Designing a minibinder against Skunavirus NusG

The target is the transcription termination/antitermination factor NusG from Skunavirus, or possibly one domain of it.

Target sequence: MSEKWYVIKVGEEVKKTHYLTDNFVVRKHYDYFDKRIADSENIIILTTPSKEIAESTKRALDEQLRKQSY

Starting binder: MSEKEKKKKKYEKILKKYLKKILKTSDPKELQKLTRKAAKEVLKYETDPDEILKSFVEMYIKASGGKYSKKELNRALFVFWVILQDALS

Predicted structure:
């Protein structure tokens, strides 16, 4: 009954071939969650019932990458 | 034929049409644009993402003539899922 949310690290080949510029995405689980969607190229790094925890985690990860770039 | 089956045939025809274009296109921006259009059109007929995603895989295989790589299917499916959820929210 409770919702399930993912933070996913987007694979480099997906970003290049399909013009996805995000490094991390927050997405809600559907009942049809095929293993192919989150395979080795795209990595689930957090699963949580809280949308807000997932979104704040994405923001923190994006900020960490920005700091590492400088 | 049931009303449910008529809707499924309509959005599967839409999916197959877009997937044929997607399989012939290598430009990343055009691929994203086609994927967005496909999601918008399909959502006119079906809103259950479980049904749409199952049909996406089936139509990908058909549009490729059974000549597809698992990796390319998985990438296309992941991107479609991302875009579909955006359109649903």
């Amino acid at each position: 009954m409770s919702e399930k949310w993912y933070v996913i690290k987007v694979g480099e080949e997906v970003k290049k071939t399909h013009y996805l510029t995000d490094n991390f995405v927050v997405r809600k689980h559907y009942d049809y969650f095929d293993k192919r969607i989150a395979d080795s190229e795209n990595i689930i790094i957090l699963t949580t019932p809280s949308k807000e925890i997932a979104e704040s985690t994405k923001r923190a990860l994006d900020e960490q990458l920005r700091k590492q770039s400088y | 034929m049931s009303e449910k089956e008529k809707k499924k045939k309509k959005y599967e025809k839409i999916l197959k049409k877009y997937l044929k274009k997607i399989l012939k296109t290598s430009d990343p921006k055009e691929l994203q644009k086609l994927t967005r259009k496909a999601a918008k059109e399909v959502l006119k007929y079906e809103t259950d993402p479980d049904e749409i995603l199952k049909s996406f895989v089936e139509m990908y295989i058909k549009a490729s003539g059974g000549k597809y790589s698992k990796k390319e299917l998985n990438r296309a499916l992941f991107v479609f899922w991302v875009i579909l959820q955006d359109a649903l929210s």

All structures and changes in binding described here are computed by a model that judges predicted interfaces; none is measured.

Q: What does Leu77→Arg/Val82→Phe/Gln85→Thr, in the binder's fourth helix, do to the starting design?

A: The mutant is predicted to bind worse. Originally, Leu77 rests on the target's Arg36 and Ile37, while Val82 and Gln85 meet its Arg27. The mutant cannot be placed reliably, but a new positive charge near Arg36 or crowding at Arg27 could be responsible.

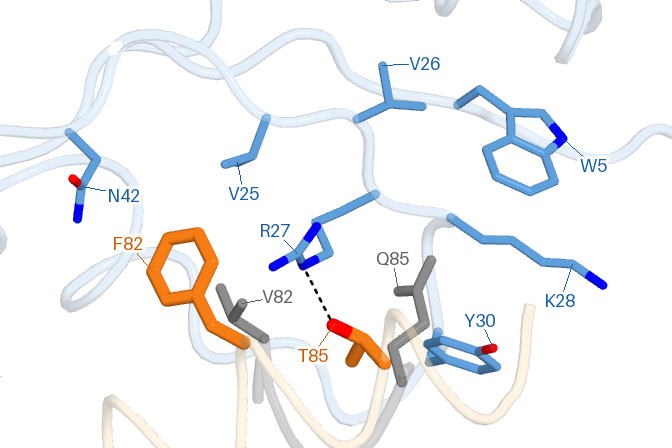
Gln85→Thr and Val82→Phe near target Arg27 and Tyr30, with old side chains gray, new ones orange and target residues blue. Here and below, any dashes link polar atoms that lie close in one sampled model; the description keeps to bonds found in a majority of the models.

Q: How does the starting design respond to Ala76→Gly/Phe78→Ser?

A: It is predicted to bind far worse, with no dependable pose. Binder Phe78 normally sits against the target's hydrophobic Ile8, Val10, Val14 and Ile37. Small, polar serine probably cannot cover this patch, and glycine may also loosen the helix.

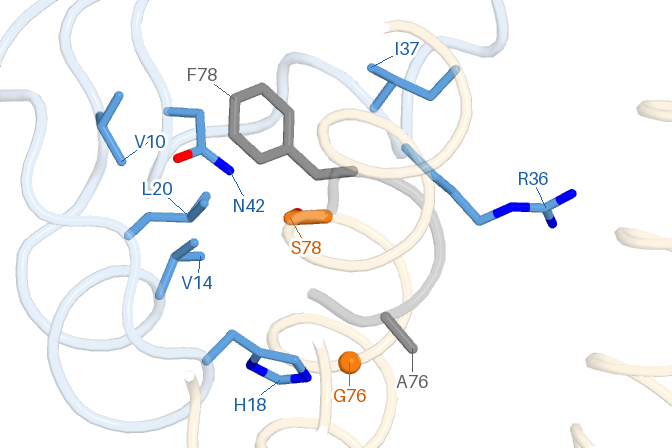
Phe78→Ser and Ala76→Gly, overlaid on the earlier pose, near target Val10, Val14, His18 and Ile37.

Q: What follows from Pro49→Ser/Arg75→Leu/Ala76→Asn/Leu88→Gly?

A: Predicted binding is worse than at the start. Binder Pro49 originally touches target Tyr30, and Arg75 forms a salt bridge with target Glu41, whereas Ala76 and Leu88 make little contact. Losing the charge pair may matter, though the mutant's placement is too uncertain to tell.

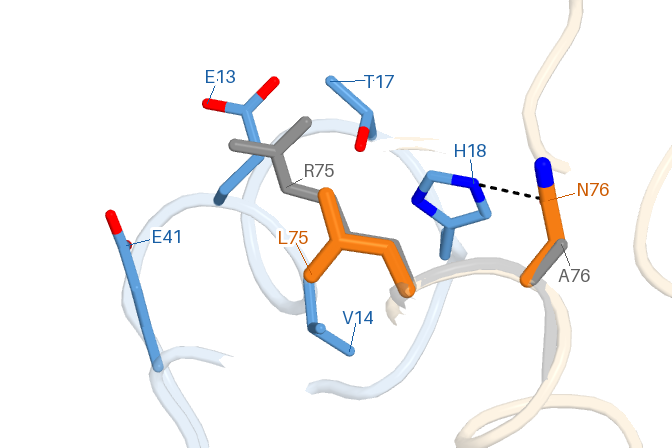
Arg75→Leu and Ala76→Asn beside target Glu13, Val14, His18 and Glu41.

Q: How does Leu31→Lys/Gln32→Tyr/Gln85→Ser compare with the start?

A: It is predicted to bind better and becomes the running best. In the second helix, Lys31 keeps the contact with target His18, and Tyr32 lies against target Tyr19, replacing a hydrogen bond to its backbone. Ser85 withdraws from target Arg27 and only grazes Tyr30, while binder Leu77 and Val82 gain target Phe33 and Val25, respectively. The added aromatic and hydrophobic packing may explain the gain.

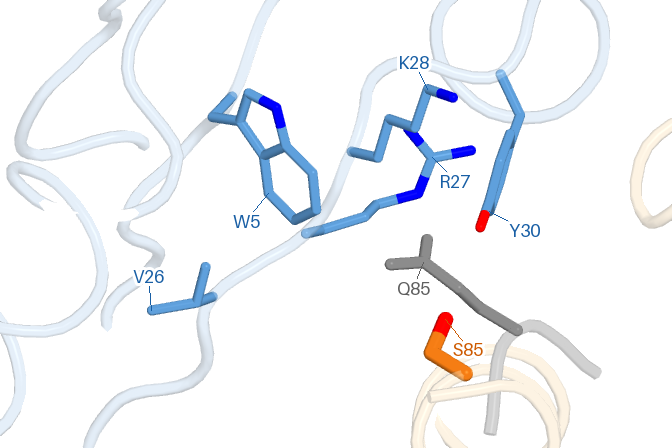
Gln85→Ser near target Arg27, Lys28 and Tyr30.

Q: What happens when the running best receives Lys29→His/Glu72→Asp/Leu73→Ile/Phe78→Gln?

A: This mutant is predicted to bind worse. His29 still meets target Tyr19, but positions 72 and 73 lose their faint contacts. Gln78 only brushes target Ser40 and Asn42, giving up phenylalanine's hold on Ile8, Val10, Leu20 and Phe33. A polar amide seems poorly suited to that greasy surface.

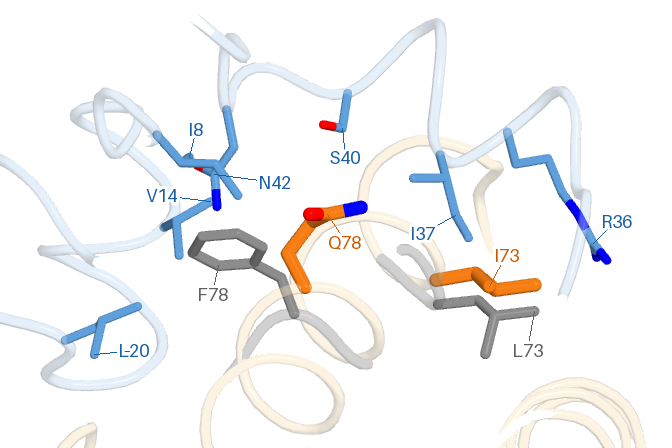
Phe78→Gln and Leu73→Ile with target Ile8, Leu20, Arg36, Ser40 and Asn42.

Q: And with Lys29→Arg/Leu53→Val/Ala76→Arg/Phe78→Lys?

A: Binding is predicted to be much worse, and no trustworthy pose emerges. Lysine at binder position 78 would bring a charge into the hydrophobic patch, a likely cost. Shortening Leu53, which touches target Phe33, could add to it.

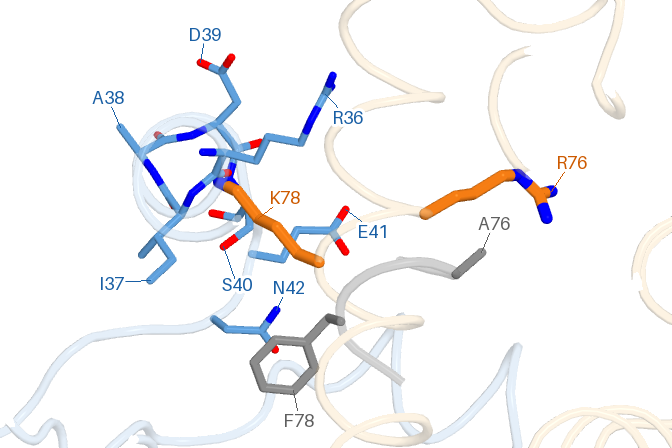
Phe78→Lys and Ala76→Arg, overlaid on the earlier pose, near target Arg36 through Asn42.

Q: What is the effect of Asp50→Asn/Asn74→Gln/Trp81→Asn/Ser89→Asp?

A: The mutant is predicted to bind far better, and all four substitutions are carried forward. In the third helix, Asn50 retains hydrogen bonds to the backbone of target Asp31 and Tyr32 while removing a negative charge beside Asp31. The longer Gln74 reaches a hydrogen bond with target Asp39. Asn81 gives up tryptophan's broad packing but hydrogen bonds to target Arg27. At the binder's tip, Asp89 gains packing against target Trp5, a salt bridge with Lys28 and a backbone hydrogen bond with Lys51. Better polar matching probably helps, though no substitution is tested alone.

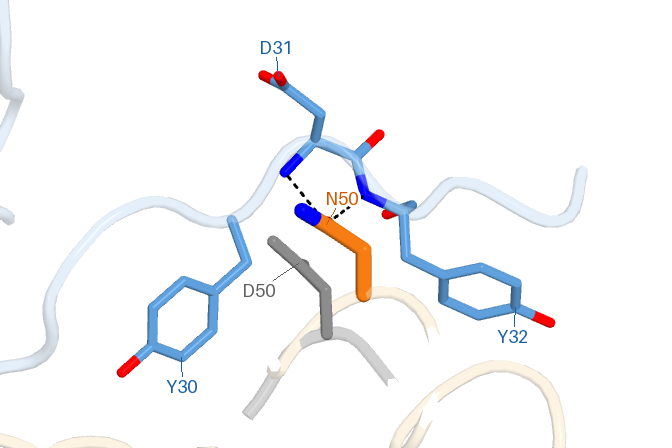
Asp50→Asn beside target Tyr30, Asp31 and Tyr32.

Q: How does Leu77→Phe/Val79→Leu fare on this new background?

A: It is predicted to bind better and takes over as the running best. Phe77 keeps target Ile37 and adds target Tyr32, while Leu79 touches target His18 and Leu20, as valine does. Binder Ile61 and Lys70 also pick up target Arg36. The larger nonpolar side chains plausibly fill the interface more fully.

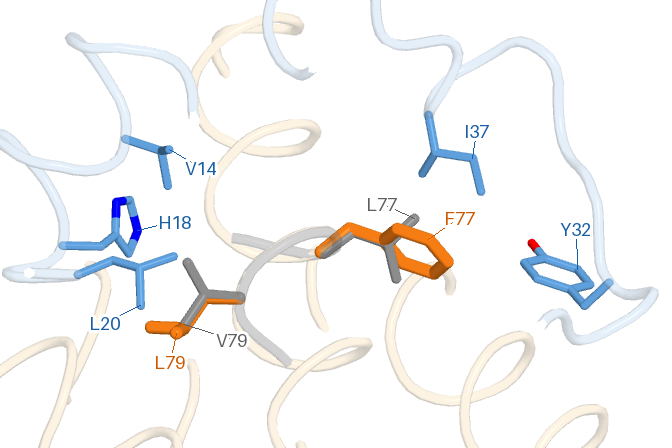
Val79→Leu and Leu77→Phe against target His18, Leu20, Tyr32 and Ile37.

Q: What comes of Leu73→Ile/Ala76→Pro/Phe78→Met?

A: Predicted binding is far worse. Ile73 still touches target Ile37, but Met78 retains only target Asn42, losing Ile8, Val14 and Leu20. Flexible methionine may be a poor stand-in for a flat ring, and Pro76, although it meets target His18, may distort the helix.

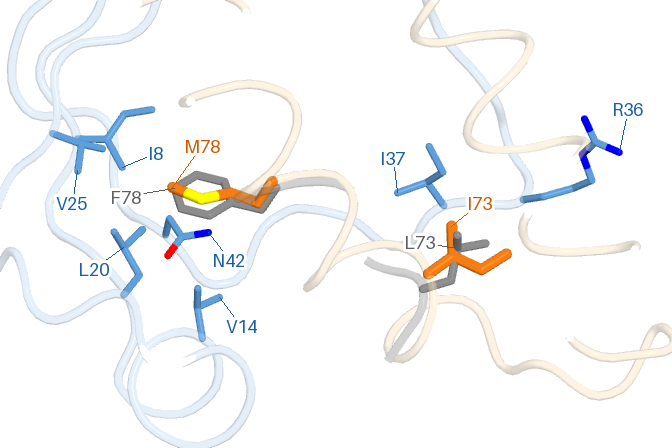
Phe78→Met and Leu73→Ile among target Ile8, Val14, Leu20, Ile37 and Asn42.

Q: Does Gln74→Asn/Ala76→Leu change the prediction?

A: Yes, the mutant is predicted to bind far worse. The shorter Asn74 hydrogen bonds to the backbone of target Ala38 instead of to Asp39. Leu76 presses on target His18, which binder Lys31 no longer touches. Either the lost Asp39 bond or the rearrangement around His18 could be the cost.

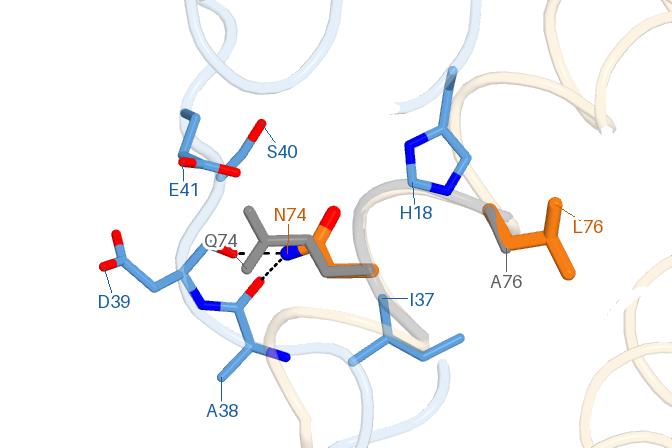
Gln74→Asn and Ala76→Leu near target His18, Ala38 and Asp39.

Q: What about Asn50→Gly/Lys54→Leu/Glu72→Arg?

A: Much worse binding is predicted, without a reliable pose. In the running best, Asn50 and Lys54 both lie against target Tyr32, while Glu72 only skims target Thr17 and His18. Glycine removes the amide at position 50, which may undo the grip on the target's backbone.

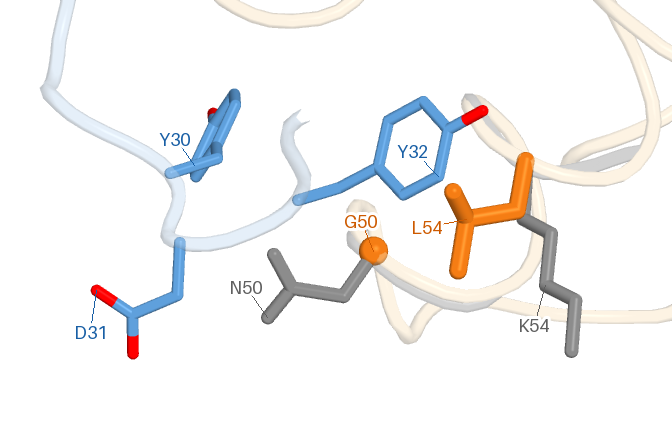
Asn50→Gly and Lys54→Leu, overlaid on the earlier pose, beside target Tyr30, Asp31 and Tyr32.

Q: How does Pro28→Ala/Lys31→Arg/Pro49→Ala/Arg75→Leu perform?

A: It is predicted to bind worse. Ala28 loses target Lys16, Ala49 keeps target Tyr30, and Arg31 adds a hydrogen bond to the backbone of target Thr17. Leu75 still contacts target Glu13 and Val14 but cannot form the salt bridge with Glu41. Both mutants carrying Leu75 fall behind, suggesting that this charge pair is useful.

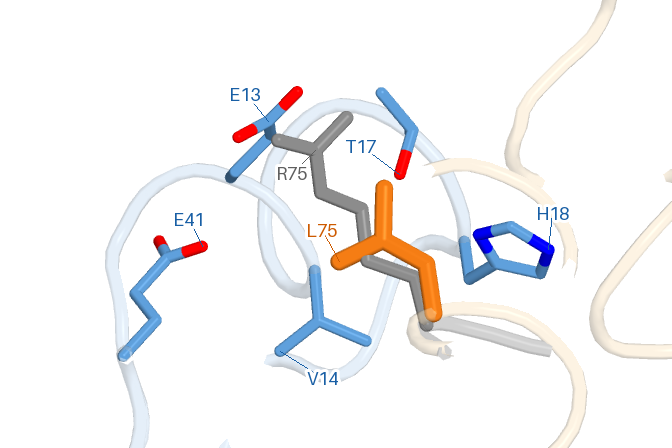
Arg75→Leu with target Glu13, Val14, Thr17 and Glu41.

Q: What does Tyr32→Gln/Leu53→Phe do to the binder?

A: The result is predicted to bind far worse. Binder Gln32 touches target Tyr19 and regains the hydrogen bond to its backbone, and Phe53 meets target Tyr30 and Tyr32 just as leucine does. These contacts do not explain the large drop.

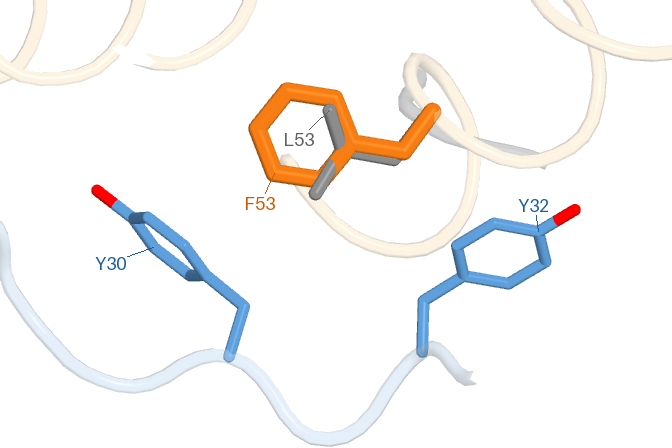
Leu53→Phe against target Tyr30 and Tyr32.

Q: Where does Lys54→Ile/Lys70→Glu/Phe78→Trp/Leu84→Lys stand against the running best?

A: It is predicted to bind much worse and has no clear placement. The original Lys54 and Lys70 lean on target Tyr32 and Arg36, respectively, and Leu84 hardly reaches target Tyr30. Tryptophan may be too bulky for the site Phe78 occupies, but the accompanying charge changes could also contribute.

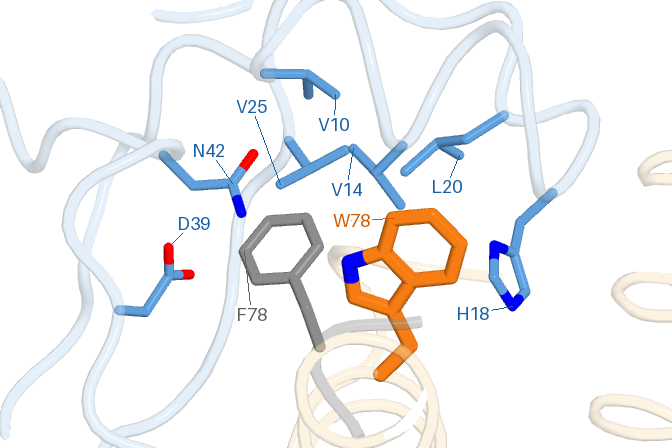
Phe78→Trp, overlaid on the earlier pose, among target Val10, Val14, Leu20 and Asn42.

Q: What results from Asn50→Leu/Ile61→Met/Leu73→Tyr?

A: Binding is predicted to be far worse. Leu50 cannot make asparagine's hydrogen bonds to the target's backbone, while Met61 and Tyr73 lose target Arg36 and Ile37, respectively. The whole binder shifts, perhaps because these anchors are released together.

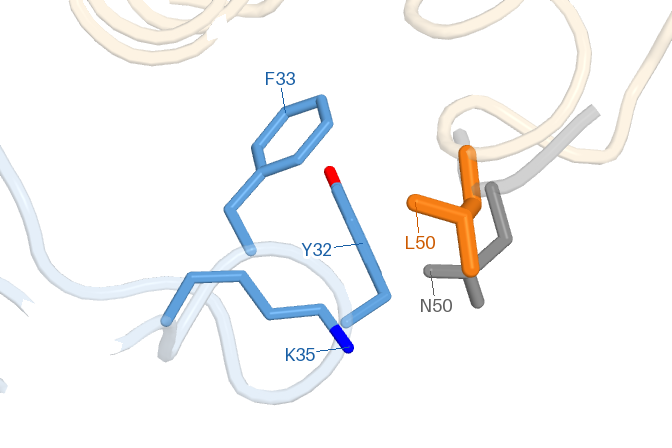
Asn50→Leu near target Tyr32, Phe33 and Lys35, with the old binder overlaid on the new pose.

Q: How does the running best respond to Lys70→Tyr/Gln74→Asn/Ala76→Leu?

A: The mutant is predicted to bind worse. Tyr70 preserves the contact with target Arg36. As before, Asn74 trades target Asp39 for the Ala38 backbone, and Leu76 meets target His18 as Lys31 leaves it. The decline is smaller than with those two substitutions alone, so Tyr70 may partly compensate.

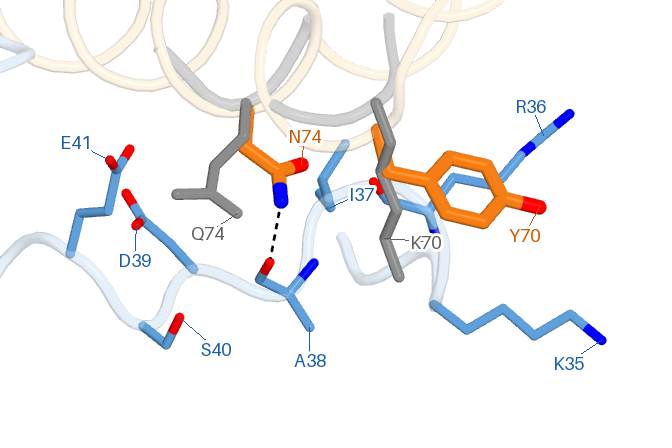
Gln74→Asn and Lys70→Tyr near target Arg36, Ala38 and Asp39.

The overall best design carries Leu31→Lys/Gln32→Tyr/Asp50→Asn/Asn74→Gln/Leu77→Phe/Val79→Leu/Trp81→Asn/Gln85→Ser/Ser89→Asp. It is predicted to bind far better than the start, through a confidently modelled interface.

Final binder: MSEKEKKKKKYEKILKKYLKKILKTSDPKEKYKLTRKAAKEVLKYETDPNEILKSFVEMYIKASGGKYSKKELQRAFFLFNVILSDALD

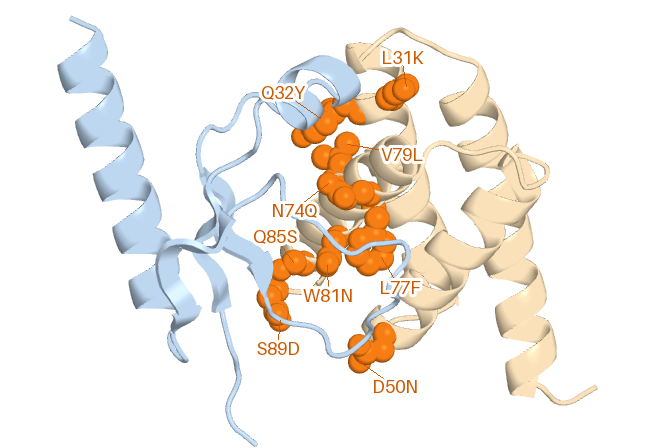
The final complex, with the target pale blue, the binder pale orange and side chains that differ from the start as orange spheres.

The predictions favor a hydrophobic center on the binder's fourth helix: Phe78 against target Ile8, Val14 and Leu20, Phe77 against target Tyr32 and Ile37, and Leu79 against target His18 and Leu20. On the neighboring helices, binder Pro28 and Tyr32 cover target Tyr19, and Leu53 meets target Tyr30 and Tyr32.

Around this center they favor matched polar groups. Neutral amides at binder positions 50, 74 and 81 hydrogen bond to the target's Asp31–Tyr32 backbone, Asp39 and Arg27, respectively. Binder Arg75 pairs with target Glu41, and binder Asp89 with target Lys28.

Because substitutions come in groups, each preference is an inference. Still, the predictions argue against replacing Phe78 or Ala76, shortening Gln74, removing the charge of Arg75, or putting glycine or leucine at position 50.